# Mutating a minibinder against flavin prenyltransferase UbiX

The target is the bacterial flavin prenyltransferase UbiX.

Target sequence: MSVKKRKIIIAITGASGSIYAKLLLDTLSTFQNIEVGVLLSDNAKIVWKTELENENYNNYPFTFYNKNDFNAPFASGSANYDTMVIIPCSMGTLGRVAHGISNDLLTRAADVILKERRKLILVARETPYSLIHINNMKLVTEAGGIICPATPSFYSQPKTIEEVAKTVVDRVLDLMGIENDTYRWGS

Starting binder sequence: GGRRRRRRERRQVADDVMELLQDMGDINDEQERRLREALDAVVDNDDDEAAIEELADEIREVFPGEDPEFVESVVNYALKALRAIR

Nothing here was tested at the bench: the structures and all effects on binding are a model's predictions.

## 1. Mutant Y77E

Y77E gives a large predicted loss against the starting design, our first baseline. The binder's Tyr77, in helix 4, rests against the target's His99 and Ile132 and hydrogen-bonds to its Asn136. With glutamate there, the model cannot place the binder reliably. Tyrosine combines a broad ring for packing with a polar tip, so the likely problem is that glutamate removes the ring and brings a charge into a partly nonpolar site. Tyr77 stays.

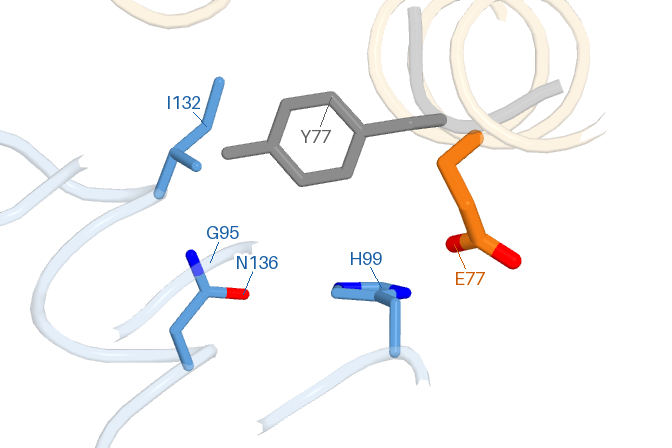
Y77E laid onto the baseline pose, with the old side chain in gray, the new one in orange and the target's Gly95, His99, Ile132 and Asn136 in blue. These views use one predicted model apiece and draw its polar contacts as dashes; the discussion ignores those that don't recur across predictions.

## 2. Mutant S73D

S73D is predicted to be beneficial. Serine and aspartate at this helix 4 position both lie against the target's Ile101, and no new hydrogen bond or salt bridge appears. The contacts therefore do not explain the gain, and a carboxylate is not an obvious partner for isoleucine. Asp73 is carried into the baseline.

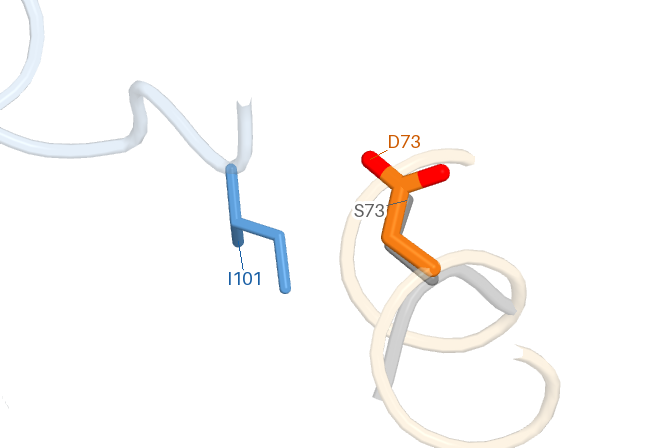
S73D beside the target's Ile101.

## 3. Mutant M24Q

Predicted binding is much weaker with M24Q. The binder's Met24, in helix 1, lies against the target's Arg96 and Asn103, whereas the mutant has no dependable binding pose. Glutamine is about as long as methionine but ends in a polar amide. This suggests that the site prefers a nonpolar group, which can rest on the hydrocarbon part of the arginine side chain. The baseline keeps Met24.

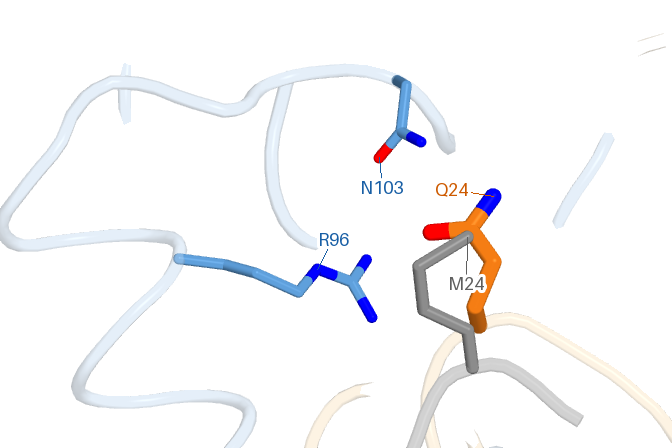
M24Q with the target's Arg96 and Asn103.

## 4. Mutant L20I

L20I is computed to be strongly unfavorable. Leu20, in the binder's helix 1, sits against the target's Gly95 and Arg96. Isoleucine keeps Arg96 but touches Gly92 in place of Gly95, and the binder's Glu19 loses contact with the target's Met91.

The two side chains are isomers, so shape is the probable cause. Isoleucine branches right next to the backbone, which may hinder a close approach to this glycine-bearing target helix. Leu20 is retained.

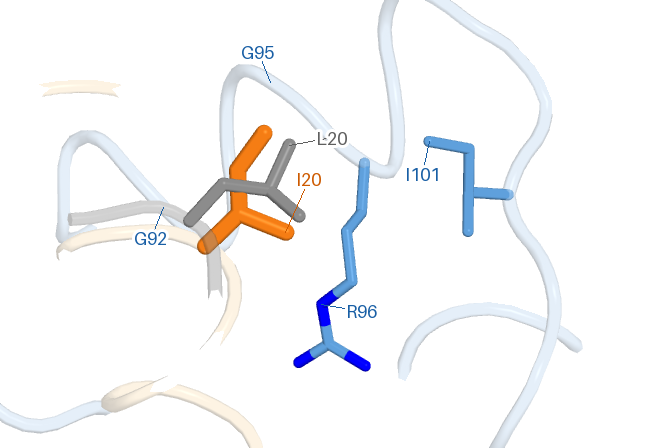
L20I among the target's Gly92, Gly95, Arg96 and Ile101.

## 5. Mutant A81L

A81L brings a predicted gain. Alanine and leucine at this helix 4 position both touch the target's Ile132, but leucine offers more nonpolar surface, which plausibly makes a better fit. The binder's Tyr77 also picks up contact with the target's Ile101.

In helix 1, the binder's Gln12 loses its packing with the target's Ser130, and Asp16 loses its hydrogen bonds to the target's Ser130 and His133. Those interactions appear to be expendable. Leu81 joins the baseline.

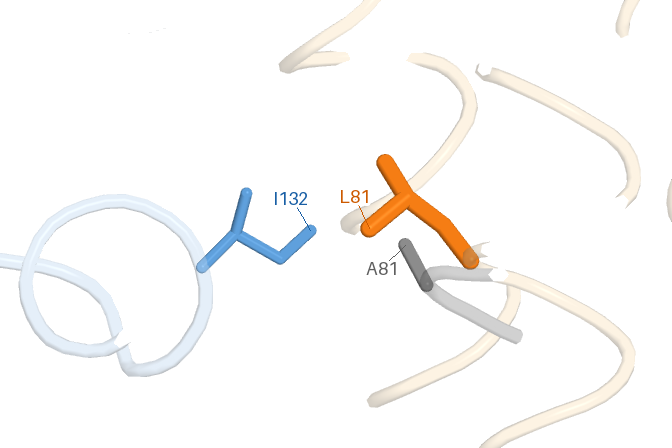
A81L next to the target's Ile132.

## 6. Mutant Q12R, D16P, L20I, Y77H

Together, Q12R, D16P, L20I and Y77H are predicted to be highly deleterious. In the baseline, the binder's Gln12 grazes the target's Ile132, Asp16 rests on that same residue, and Leu20 meets the target's Arg96. Tyr77 covers the target's His99 and Ile101 while hydrogen-bonding to Asn136. The mutant yields no trustworthy pose.

Proline could distort helix 1, histidine has less ring surface and reach than tyrosine, and L20I was already unfavorable alone. The loss cannot be divided among the four mutations, and none is kept.

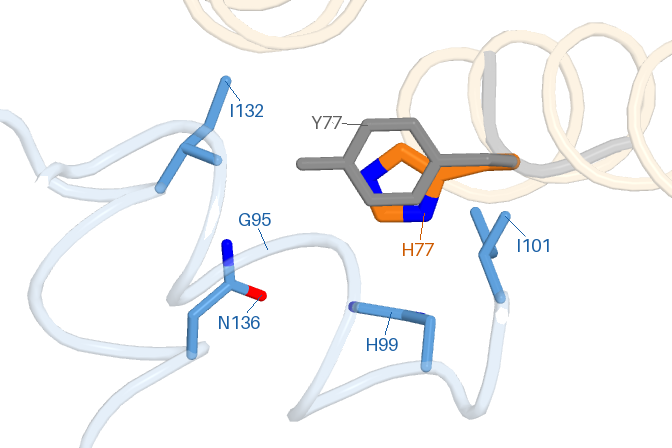
Y77H laid onto the baseline pose, near the target's Gly95, His99, Ile101, Ile132 and Asn136.

## 7. Mutant L20I

On the baseline that now contains Asp73 and Leu81, L20I alone is predicted to be harmful, though by a smaller margin than in mutant 4. The binder's Leu20 packs against the target's Arg96, and isoleucine keeps that contact while adding Gly92. Since the shift toward Gly92 appears in both backgrounds, it may reflect an awkward fit of the early branch. An added contact need not be a good one, and Leu20 remains.

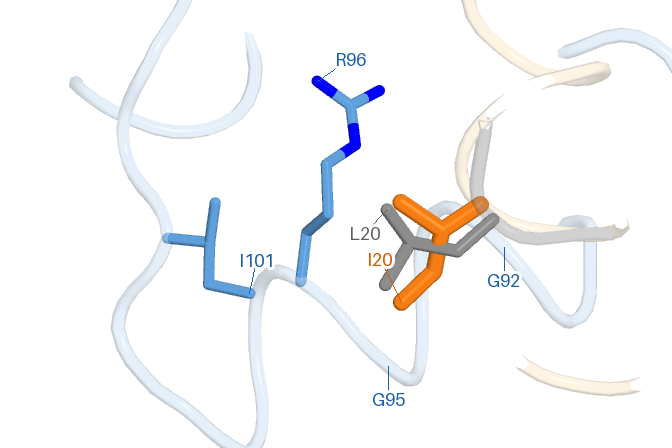
L20I with the target's Gly92, Gly95, Arg96 and Ile101.

## 8. Mutant M24E

M24E produces a large predicted loss. In this baseline the binder's Met24 only brushes the target's Lys67, Arg96 and Asn103, yet replacing it leaves the model unsure where the binder sits. Glutamate might seem a natural partner for lysine and arginine, but it fares poorly, as glutamine did. A reasonable inference is that a polar group here gives up water without finding a well-placed partner. The mutation is dropped.

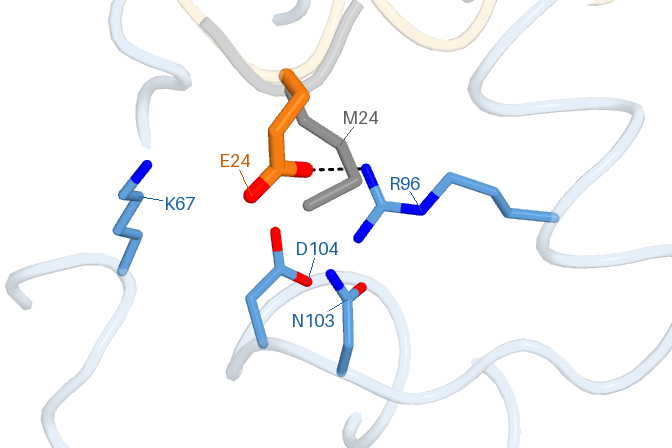
M24E near the target's Lys67, Arg96, Asn103 and Asp104.

## 9. Mutant D23S

With D23S, predicted binding is far weaker. The binder's Asp23, in helix 1, hydrogen-bonds to the target's Ser90 and to both the side chain and backbone of Thr93. It also lies against the target's Gly92 and forms a salt bridge with Arg96.

No reliable pose is found with serine. A short, neutral hydroxyl cannot make the salt bridge and is unlikely to satisfy all those hydrogen-bond donors, so Asp23 looks like a polar anchor. It stays in the baseline.

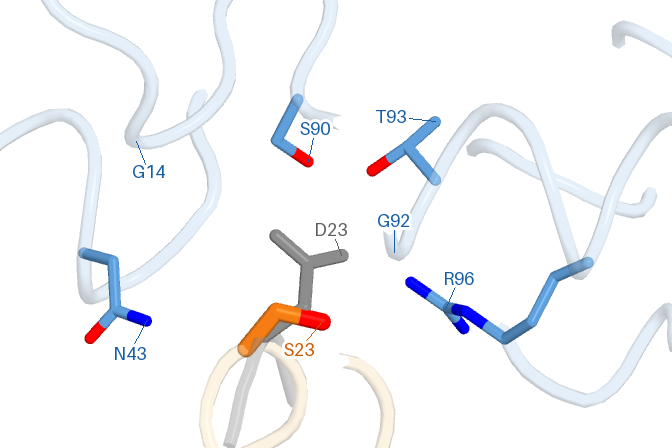
D23S laid onto the baseline pose, with the target's Asn43, Ser90, Gly92, Thr93 and Arg96.

## 10. Mutant L20P

L20P is predicted to be severely deleterious. The binder's Leu20 normally leans on the target's Arg96, and with proline the placement of the whole binder becomes uncertain. Proline lacks both leucine's reach and the backbone NH that a helix needs. It may thus remove packing while bending helix 1 about a turn before the binder's Asp23. The baseline is unchanged.

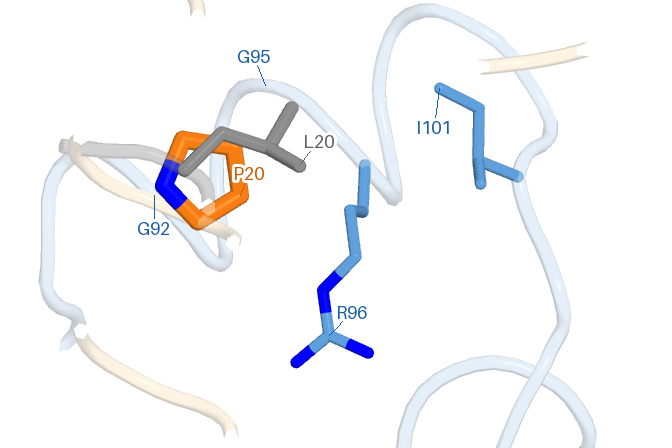
L20P laid onto the baseline pose, beside the target's Gly92, Gly95, Arg96 and Ile101.

## 11. Mutant M24V

M24V is computed to be favorable. Where methionine made only glancing contacts, the binder's Val24 packs against the target's Arg96, and the neighboring binder residue Asp23 now also packs against the target's Thr93.

A compact nonpolar side chain may let this end of helix 1 settle more closely, a reading that also fits the losses with glutamine and glutamate. Valine branches next to the backbone as isoleucine does, so the apparent objection to that shape at position 20 is a local one. Val24 is carried forward.

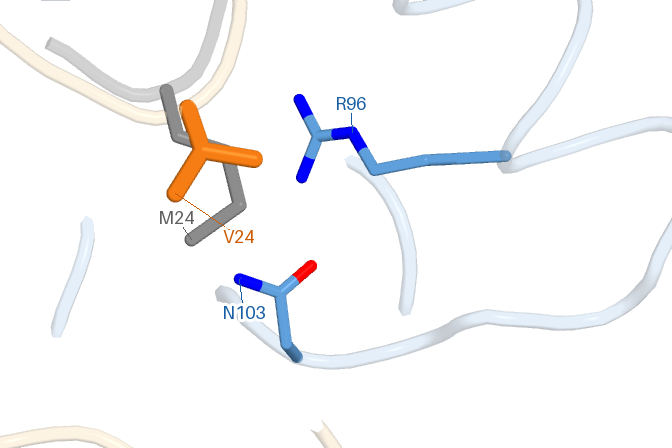
M24V with the target's Arg96 and Asn103.

## 12. Mutant A14V, D16A, N28S, D46H

The combination of A14V, D16A, N28S and D46H is predicted to be helpful. Binder position 14 in helix 1 and loop positions 28 and 46 make no lasting contact with the target before or after. Only position 16 does, touching the target's Ile132 as either aspartate or alanine.

Alanine suits a helix and removes a charge from beside a nonpolar residue, which could contribute. No mutant isolates D16A, however, and the other mutations might act through the binder's fold. All four enter the baseline.

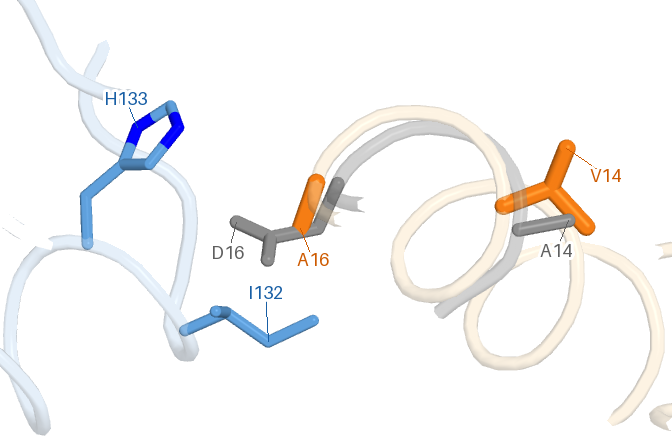
D16A and A14V, with the target's Ile132 and His133.

## 13. Mutant A16I

A16I leads to a predicted loss. The binder's Ala16 touches the target's Ile132, and isoleucine extends that contact to His133. The bulkier, branched side chain may crowd this spot, where the target's His133 also hydrogen-bonds to the binder's Glu19. The baseline keeps Ala16.

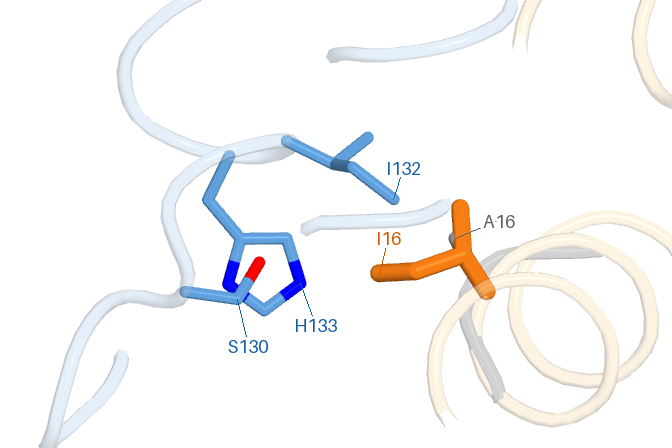
A16I near the target's Ser130, Ile132 and His133.

## 14. Mutant L81F

L81F is predicted to be neutral. Phenylalanine preserves leucine's contact with the target's Ile132 and also reaches His99. Elsewhere, the binder's Tyr77 gains contact with the target's Gly95, and its Lys80 with the target's His99. The extra contacts bring no clear benefit, suggesting that leucine already supplies the useful nonpolar bulk. Leu81 stays.

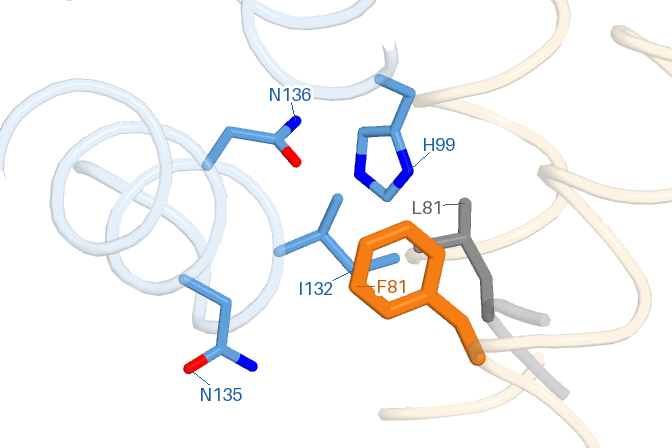
L81F among the target's His99, Ile132, Asn135 and Asn136.

## 15. Mutant Q22Y

Q22Y is predicted to be harmless, with no real gain either. Binder position 22, in helix 1, makes a backbone hydrogen bond to the target's Asn43 as either glutamine or tyrosine. A main-chain interaction can survive a change of side chain, which probably explains the indifference. Gln22 is retained.

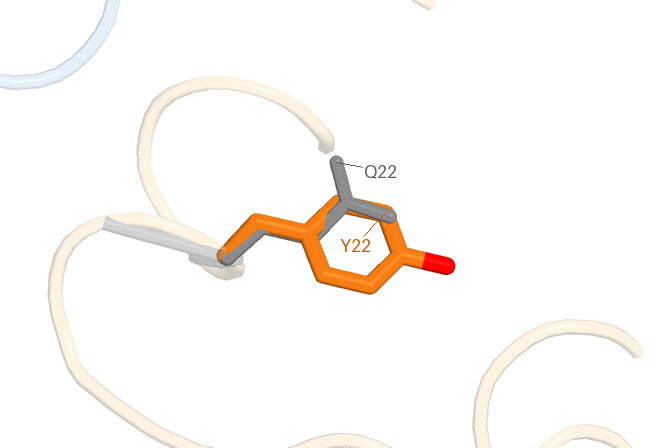
Q22Y, with no target residue close enough to be drawn.

## The final design

The best design is mutant 12, which carries A14V, D16A, M24V, N28S, D46H, S73D and A81L. Its predicted binding is much stronger than that of the starting design, and its interface is modelled with confidence.

Final binder sequence: GGRRRRRRERRQVVDAVMELLQDVGDISDEQERRLREALDAVVDNHDDEAAIEELADEIREVFPGEDPEFVEDVVNYALKLLRAIR

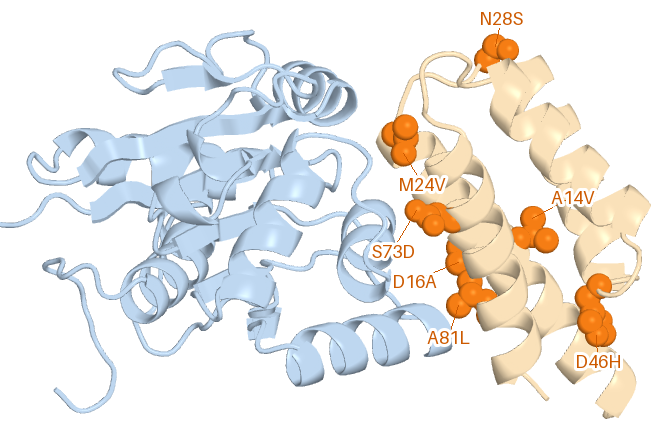
The final complex, with the target in pale blue, the binder in pale orange and the side chains that differ from the start as orange spheres.

## What UbiX wants from a binder

In binder helix 1, the predictions favor aspartate at position 23, paired with the target's Ser90, Thr93 and Arg96. Around it they favor nonpolar side chains of particular shapes against Arg96: leucine at 20 and valine at 24. Alanine at 16 does better than isoleucine beside the target's Ile132, while position 22 accepts glutamine or tyrosine.

In helix 4, they favor tyrosine at 77, spanning the target's His99, Ile101 and Asn136, and leucine or phenylalanine at 81 against Ile132. Aspartate is preferred to serine at 73, for reasons the contacts leave unclear. The binder's Glu19, Glu66 and Phe70 also meet the target, at His133, Asn103 and the Ile101/Asn103 pair respectively, but were never mutated.

The predictions argue against serine at 23, glutamine or glutamate at 24, glutamate at 77, isoleucine or proline at 20, and isoleucine at 16. Overall, they favor a preserved polar anchor with well-fitted nonpolar packing, and they do not reward extra contacts for their own sake.